The target is 2',3'-cyclic-nucleotide 3'-phosphodiesterase from Microbotryomycetes.

Target sequence: MSGLSLWLSPPATSPLGDLITSLSDRYQTVYFKPHATLVSDAIVPGLPVDELVKRIGEAIARWKSDRAIQGPGLEIKFLDVRQGDLFYQCVLATLVPDAHLIALHETLLSSFSVPIPSPSTYFPHLSLVYGDLSPQIKEDIIQGMKERKQVQQEANGECRVAGEKGFKAGEVLLVRTSGSTDQWEILARVPL

Starting minibinder: MSEEQKREIKREYREIAREAPRYFRRKRRESLSGEERRRLTENLRRTREAARLAERGQLDRAASILEQVVEDEPEFESARKALIQFLLNAI

The two are predicted to dock like this:
Amino acid sequence: MSGLSLWLSPPATSPLGDLITSLSDRYQTVYFKPHATLVSDAIVPGLPVDELVKRIGEAIARWKSDRAIQGPGLEIKFLDVRQGDLFYQCVLATLVPDAHLIALHETLLSSFSVPIPSPSTYFPHLSLVYGDLSPQIKEDIIQGMKERKQVQQEANGECRVAGEKGFKAGEVLLVRTSGSTDQWEILARVPL
Amino acid sequence: MSEEQKREIKREYREIAREAPRYFRRKRRESLSGEERRRLTENLRRTREAARLAERGQLDRAASILEQVVEDEPEFESARKALIQFLLNAI
Repeated sequence: MSGLSLWLSPPATSPLGDLITSLSDRYQTVYFKPHATLVSDAIVPGLPVDELVKRIGEAIARWKSDRAIQGPGLEIKFLDVRQGDLFYQCVLATLVPDAHLIALHETLLSSFSVPIPSPSTYFPHLSLVYGDLSPQIKEDIIQGMKERKQVQQEANGECRVAGEKGFKAGEVLLVRTSGSTDQWEILARVPL
Repeated sequence: MSEEQKREIKREYREIAREAPRYFRRKRRESLSGEERRRLTENLRRTREAARLAERGQLDRAASILEQVVEDEPEFESARKALIQFLLNAI
């Protein structure tokens, strides 16, 4: 594993960062920056940053051409909030698997010469809490967020997290995700 | 991770468990030292333990063990495939 990941992140003005920090404070869990992993560090090659930025930029250009995408950015929508069974998916928002999002993931995998599984195994998500917690504690966290209106699941299927239906990702971030979460470092930002 | 993705990963671990005796028997025949043979024996045990953990749904723990095995045995292709498939969506 290279210790390098690609992220989609909400803009600095989004309330999602403050929500995640407040949950880490309340439940005494590790702090981390808000993001949806676009490509895992199991896949991103250990190449120099300048080479990776070039490849990411070329992949974005191909994605826009192939998808006839006009204008900057990518809309990300929340689907629901649930418990997960993994340390990095302890309590998480799942994301609508929009065709543009899935295509961006697949285009980046191709640019790194990784065979695309069929069917796709990509599970787009934005974690809210990291940890190894019991199912009861995770359920209590989710119910607490609902009571505080930090998560709102609408009858029509829409999901709001921190009052937002989602966010617009403006960049693909190249991130060093090795070591503890406080050591994680953004190395580059590539516009969408 | 979806339930379907978890089922696929469990299937990969079951295949690894079926393949491992043949893989490690071959590697043991090729080995030139007692230390290497002891490591091969331990990594077979680790592979079986990872498969048991995965079947119980403890995929984080299974992957942690399988990482050690794949580090020692980079030619164990099915184990590398399963590990990558898990890690693709773990973070």

All structures and binding outcomes here are computed predictions, not measurements.

What happens if the binder takes Lys6→Arg in helix 1 and Asp60→Tyr in helix 3?

Result: The pair is predicted to impair binding. In the starting design, our baseline, Lys6 forms a salt bridge with target Asp85, while Asp60 rests against target Leu86 and hydrogen-bonds to the backbone of target Phe87. The variant cannot be placed reliably. Arginine keeps the charge, so the bulky tyrosine may be the more disruptive edit.

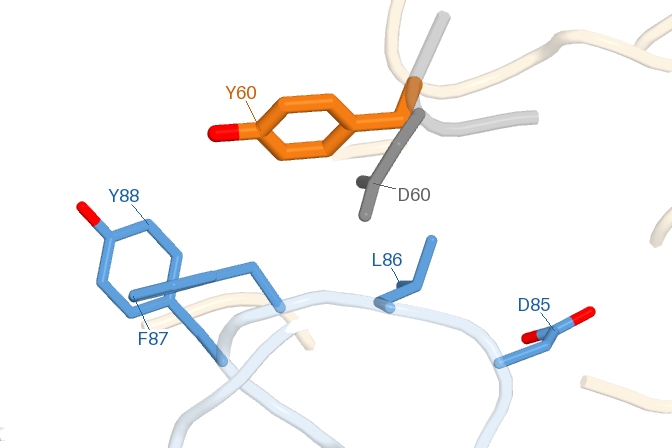
Asp60→Tyr near target Asp85, Leu86 and Phe87, with the old side chain gray, the new one orange and target residues blue. Throughout, dashed lines are the polar contacts of just the one model drawn; some don't hold up in repeat predictions, and the text doesn't count them.

How about Ile84→Trp and Leu87→Val, both in helix 4?

Result: The modelled interaction gets weaker. Ile84 only grazes target Ile43, whereas Leu87 lies against target Met1 and Ala42 and hydrogen-bonds through its backbone to target Ser40. The variant's position is uncertain, so crowding by tryptophan and valine's shorter reach are only possibilities.

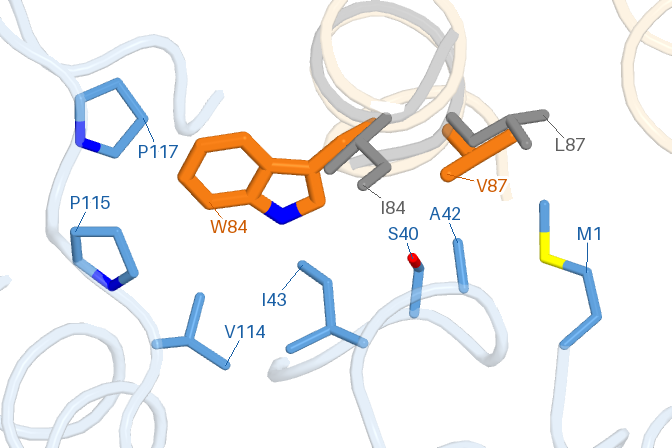
Leu87→Val and Ile84→Trp with target Met1, Ser40, Ala42 and Ile43.

What would you expect from Gln5→Ile in helix 1 with Asn89→Gln in helix 4?

Result: This variant comes out behind in the prediction. Both original residues hydrogen-bond to the backbone of target Thr121, and Asn89 also to that of target Phe123. No dependable arrangement emerges afterward. Isoleucine's side chain cannot hydrogen-bond, and glutamine's extra carbon may misplace its amide.

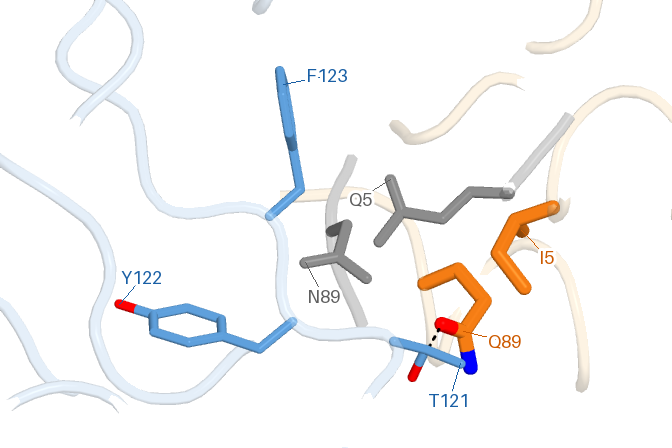
Asn89→Gln and Gln5→Ile beside target Thr121, Tyr122 and Phe123.

And Gln5→Asn, paired with Gln85→His in helix 4?

Result: These edits are predicted to strengthen binding greatly. Asn5 keeps the hydrogen bond to the backbone of target Thr121 and now nestles against that residue, suggesting that a shorter amide suits this loop. Gln85 brushes target Thr121, while His85 lightly meets target Ile116 and Ser118 through Ser120. Binder Glu4 gains a hydrogen bond to target Thr121, and binder Asn89 trades its bonds to target Thr121 and Phe123 for one to target Ser120. Neither edit can be credited alone, and both enter the baseline.

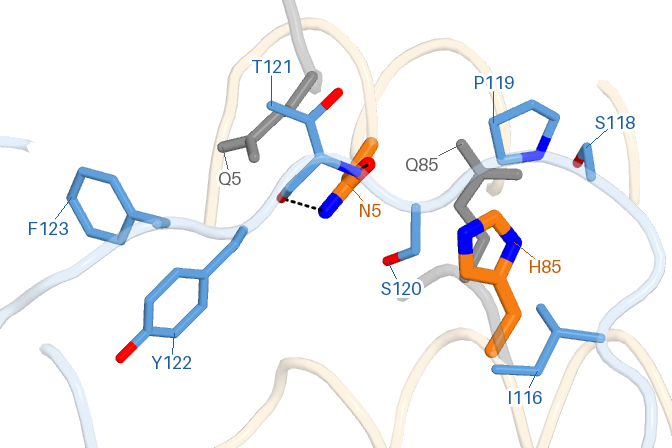
Gln5→Asn and Gln85→His with target Ile116 and Ser118 through Phe123.

Where do Glu8→Met in helix 1 and Ile91→Ala at the C-terminus take us?

Result: The modelled interaction becomes much weaker. Met8 leans on target Pro119, where Glu8 only skims target Ser118. Ala91 keeps its backbone bonds to target Thr37 and His125 but loses isoleucine's packing with target Tyr88, Thr177 and Trp184. Emptying this largely aromatic pocket is a plausible cost.

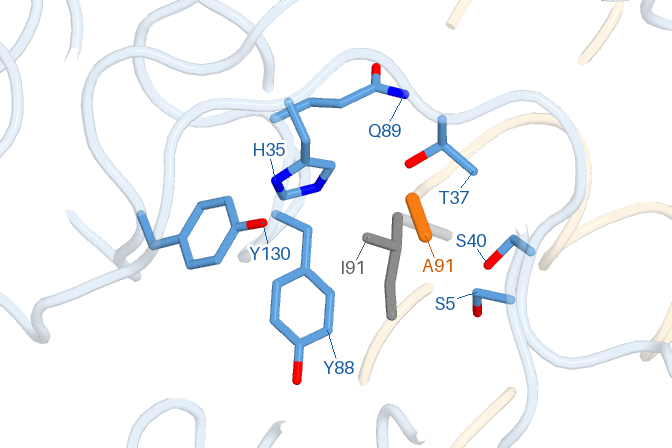
Ile91→Ala among target His35, Thr37, Tyr88 and Tyr130.

What if the last two residues change, with Ala90→Val and Ile91→Tyr?

Result: This is expected to hurt considerably. Val90 firms up a light contact with target Tyr88, and Tyr91 retains the pocket contacts while adding target Asp41. However, its backbone swaps target His125 for target Trp7 and His35, and binder Glu4 and Asn89 lose their new hydrogen bonds. The extra bulk may shift the binder.

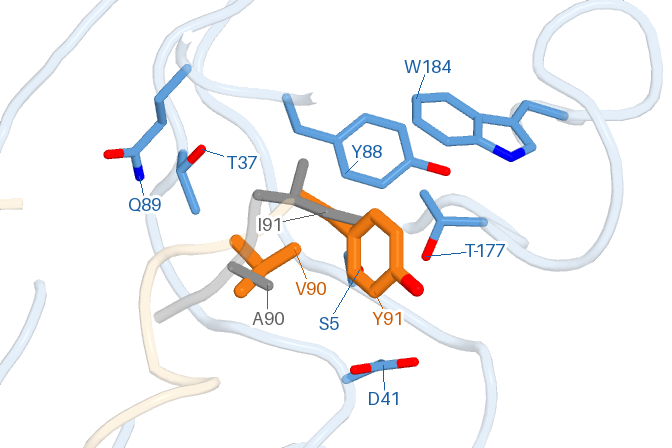
Ile91→Tyr and Ala90→Val with target Asp41, Tyr88, Thr177 and Trp184.

How does helix 4 respond to Lys81→Val and Ala90→His?

Result: The variant falls far behind in the prediction. Baseline Lys81 lies against target Pro117, and Ala90 sits close to target Ser40, Leu86, Tyr88 and Gln89. Histidine may not fit that space, though there is no trustworthy complex to confirm it.

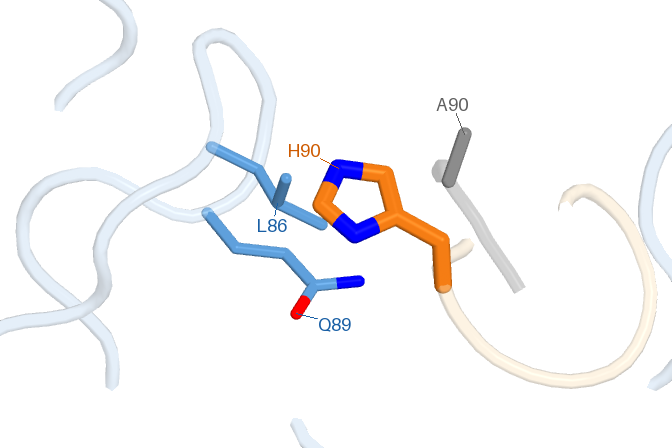
Ala90→His, laid onto the baseline's pose, near target Leu86 and Gln89.

What follows from Glu4→Ser in helix 1 together with Lys81→Asp?

Result: Binding is predicted to weaken sharply. Glu4's hydrogen bond to target Thr121 and Lys81's contact with target Pro117 disappear, and neither replacement engages the target steadily, perhaps because both are too short. Binder Asn89 also lets go of target Ser120.

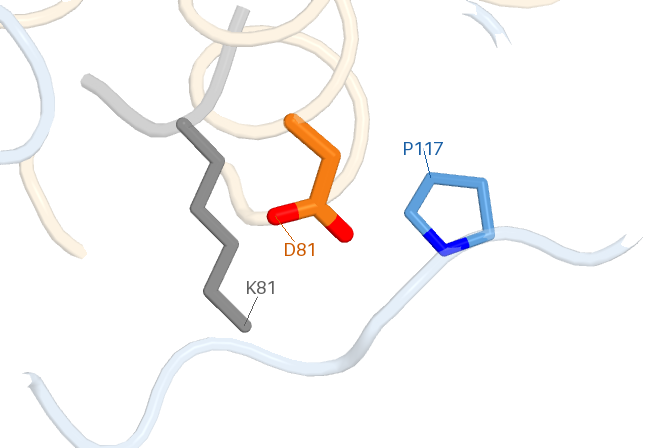
Lys81→Asp beside target Pro117.

What about Met1→Trp at the binder's N-terminus, plus Asn5→Tyr?

Result: The pair is predicted to impair binding severely. Binder Met1 touches target Leu86 and bonds through its backbone to target Gln89, while Asn5 holds target Thr121. The variant finds no convincing placement, possibly because two large rings crowd these loops.

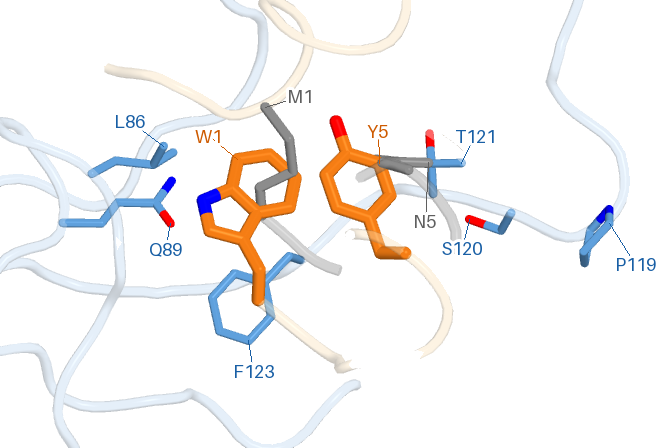
Met1→Trp and Asn5→Tyr with target Leu86, Gln89, Thr121 and Phe123.

How do Ile84→Gln and Ile91→Phe fare?

Result: Predicted binding is about unchanged, and the baseline stays. Gln84 gives up isoleucine's contact with target Val114. Phe91 sits against target Ser40, Tyr88 and Trp184, keeping the backbone bond to target His125 but losing target Thr37 and Thr177. The pocket seems to tolerate a nonpolar ring.

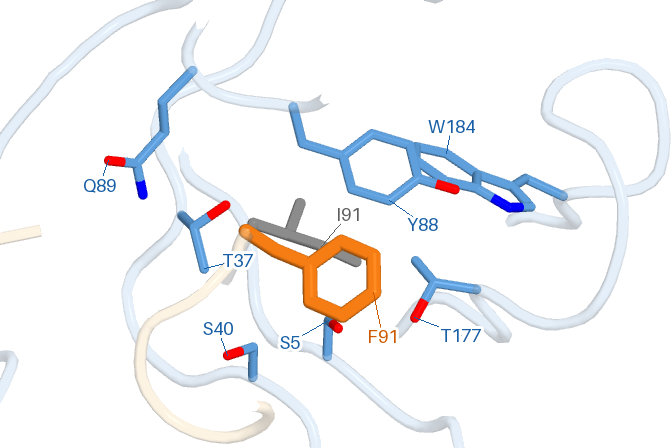
Ile91→Phe among target Ser40, Tyr88, Thr177 and Trp184.

What is your guess for Asn5→Thr with Lys81→Asn?

Result: The modelled interaction gets far weaker. Thr5 preserves both contacts with target Thr121, while Asn81 loses target Pro117. Yet the previous variant loses that same contact with no net cost. The loss of hydrogen bonds from binder Glu4 and Asn89 to target Thr121 and Ser120 may matter more.

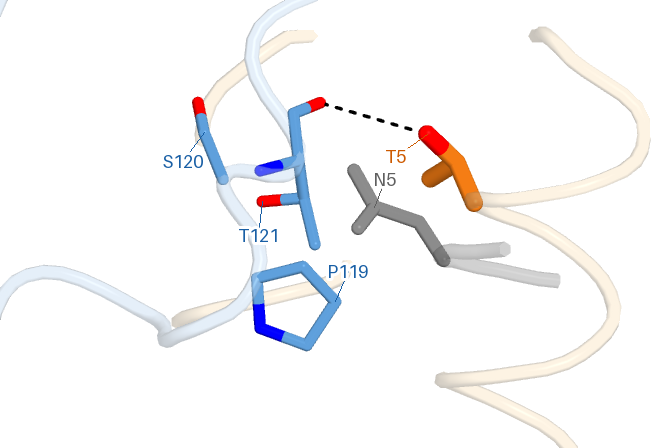
Asn5→Thr next to target Pro119, Ser120 and Thr121.

What do the neighboring edits His85→Thr and Phe86→Trp do in helix 4?

Result: They are expected to hurt a great deal. Baseline His85 only skirts the target loop around Pro119, while Phe86 presses on target Leu86. The new contacts cannot be read with confidence, but tryptophan may be too large for that hydrophobic patch, and threonine generally suits helices poorly.

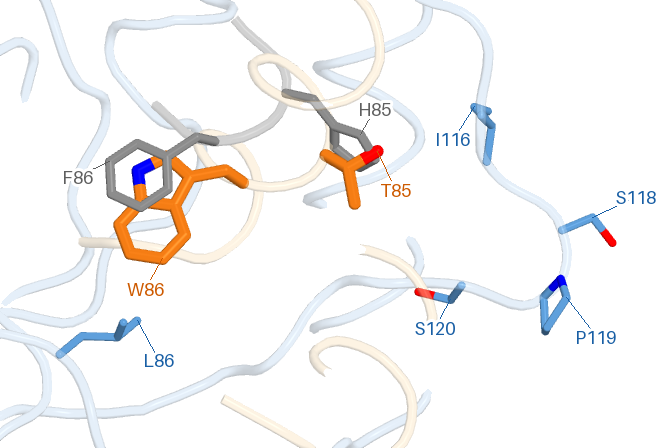
His85→Thr and Phe86→Trp with target Leu86, Ile116 and Pro119.

And if Asn5→Thr comes with Glu8→Leu instead?

Result: The prediction puts this variant far behind. It has no reliable docked position, so the fate of Asn5's bond to target Thr121 and Glu8's faint contact with target Ser118 is unknown. The contacts do not explain the drop.

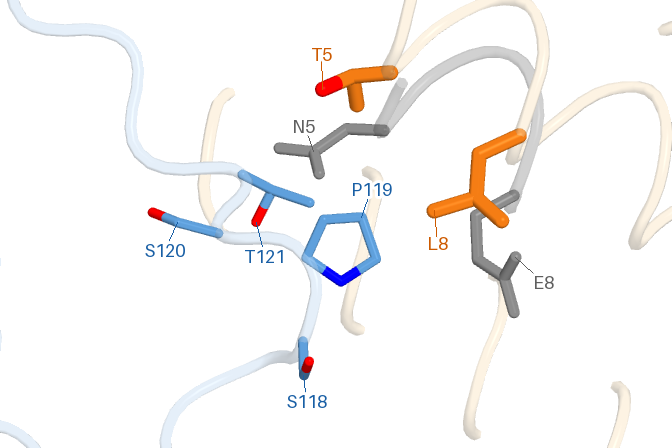
Asn5→Thr and Glu8→Leu along target Ser118 through Thr121.

What comes of Ser2→Thr in the N-terminal loop and Leu87→Arg?

Result: The edits are predicted to improve binding. Thr2 keeps serine's contact with target Thr121 and adds target Phe123, plausibly through its extra methyl group. Arg87 loses leucine's contact with target Met1 but retains the backbone bond to target Ser40 and the packing against target Asp41, with which it now forms a salt bridge. Binder His85 also settles against target Pro117. Either edit could be responsible, and both join the baseline.

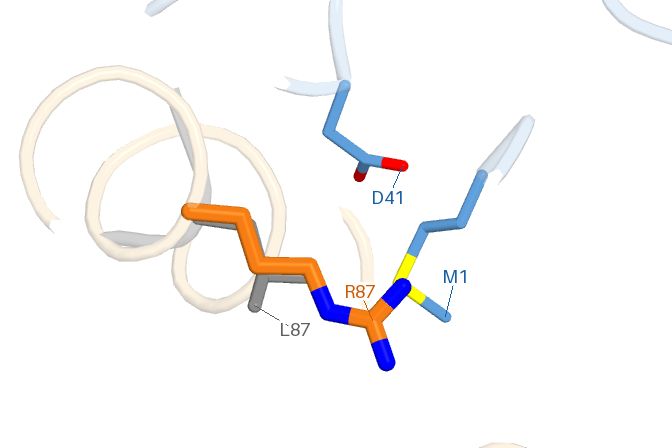
Leu87→Arg with target Met1 and Asp41.

How do His85→Arg and Ile91→Phe compare with that baseline?

Result: They come out about level in the prediction and are not kept. Arg85 maintains contact with target Pro117 and adds a hydrogen bond to the backbone of target Pro119. Phe91 keeps target Tyr88 and Trp184, exchanges target Thr177 for Asp41, and moves its backbone bonding from target Thr37 to Ser40 and His125. These look like roughly even trades.

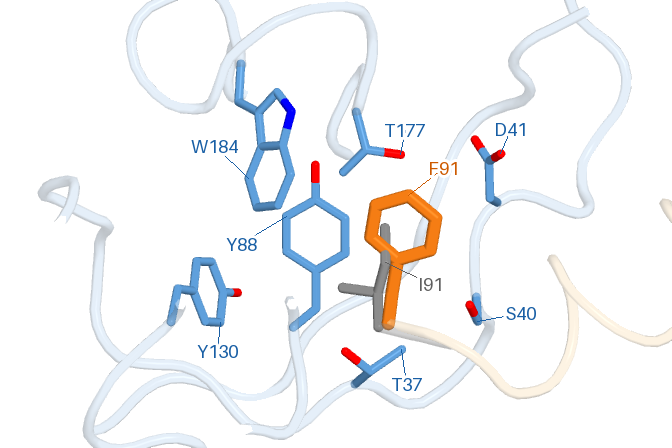
Ile91→Phe surrounded by target Ser40, Asp41, Tyr88 and Trp184.

The best design carries Ser2→Thr, Gln5→Asn, Gln85→His and Leu87→Arg, and is predicted to bind far better than the start.

Final sequence: MTEENKREIKREYREIAREAPRYFRRKRRESLSGEERRRLTENLRRTREAARLAERGQLDRAASILEQVVEDEPEFESARKALIHFRLNAI

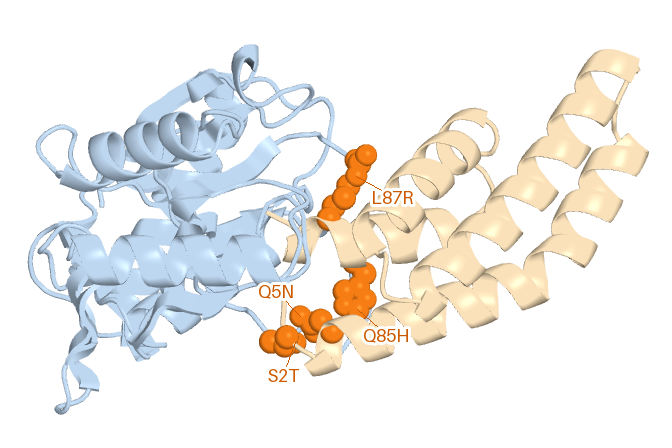
The final complex, with the target pale blue, the binder pale orange and side chains that differ from the start as orange spheres.

So what does this target want? Because the edits come in pairs, each preference is an inference. The predictions favor compact polar residues, binder Thr2 and Asn5, against the target loop around Thr121, with binder Asn89 bonding to target Ser120. They favor arginine at 87 opposite target Asp41, and accept histidine or arginine at 85 beside target Pro117. Position 91 suits isoleucine or phenylalanine against target Tyr88 and Trp184. Binder Met1, Lys6, Asp60 and Phe86 hold the target's Asp85 to Phe87 stretch through nonpolar packing, a salt bridge and a hydrogen bond.

The predictions disfavor variants that put larger aromatics at binder positions 1, 5, 60, 84 or 86, enlarge Ala90, shorten Glu4 or Lys81, make Glu8 hydrophobic, or place alanine or tyrosine at 91.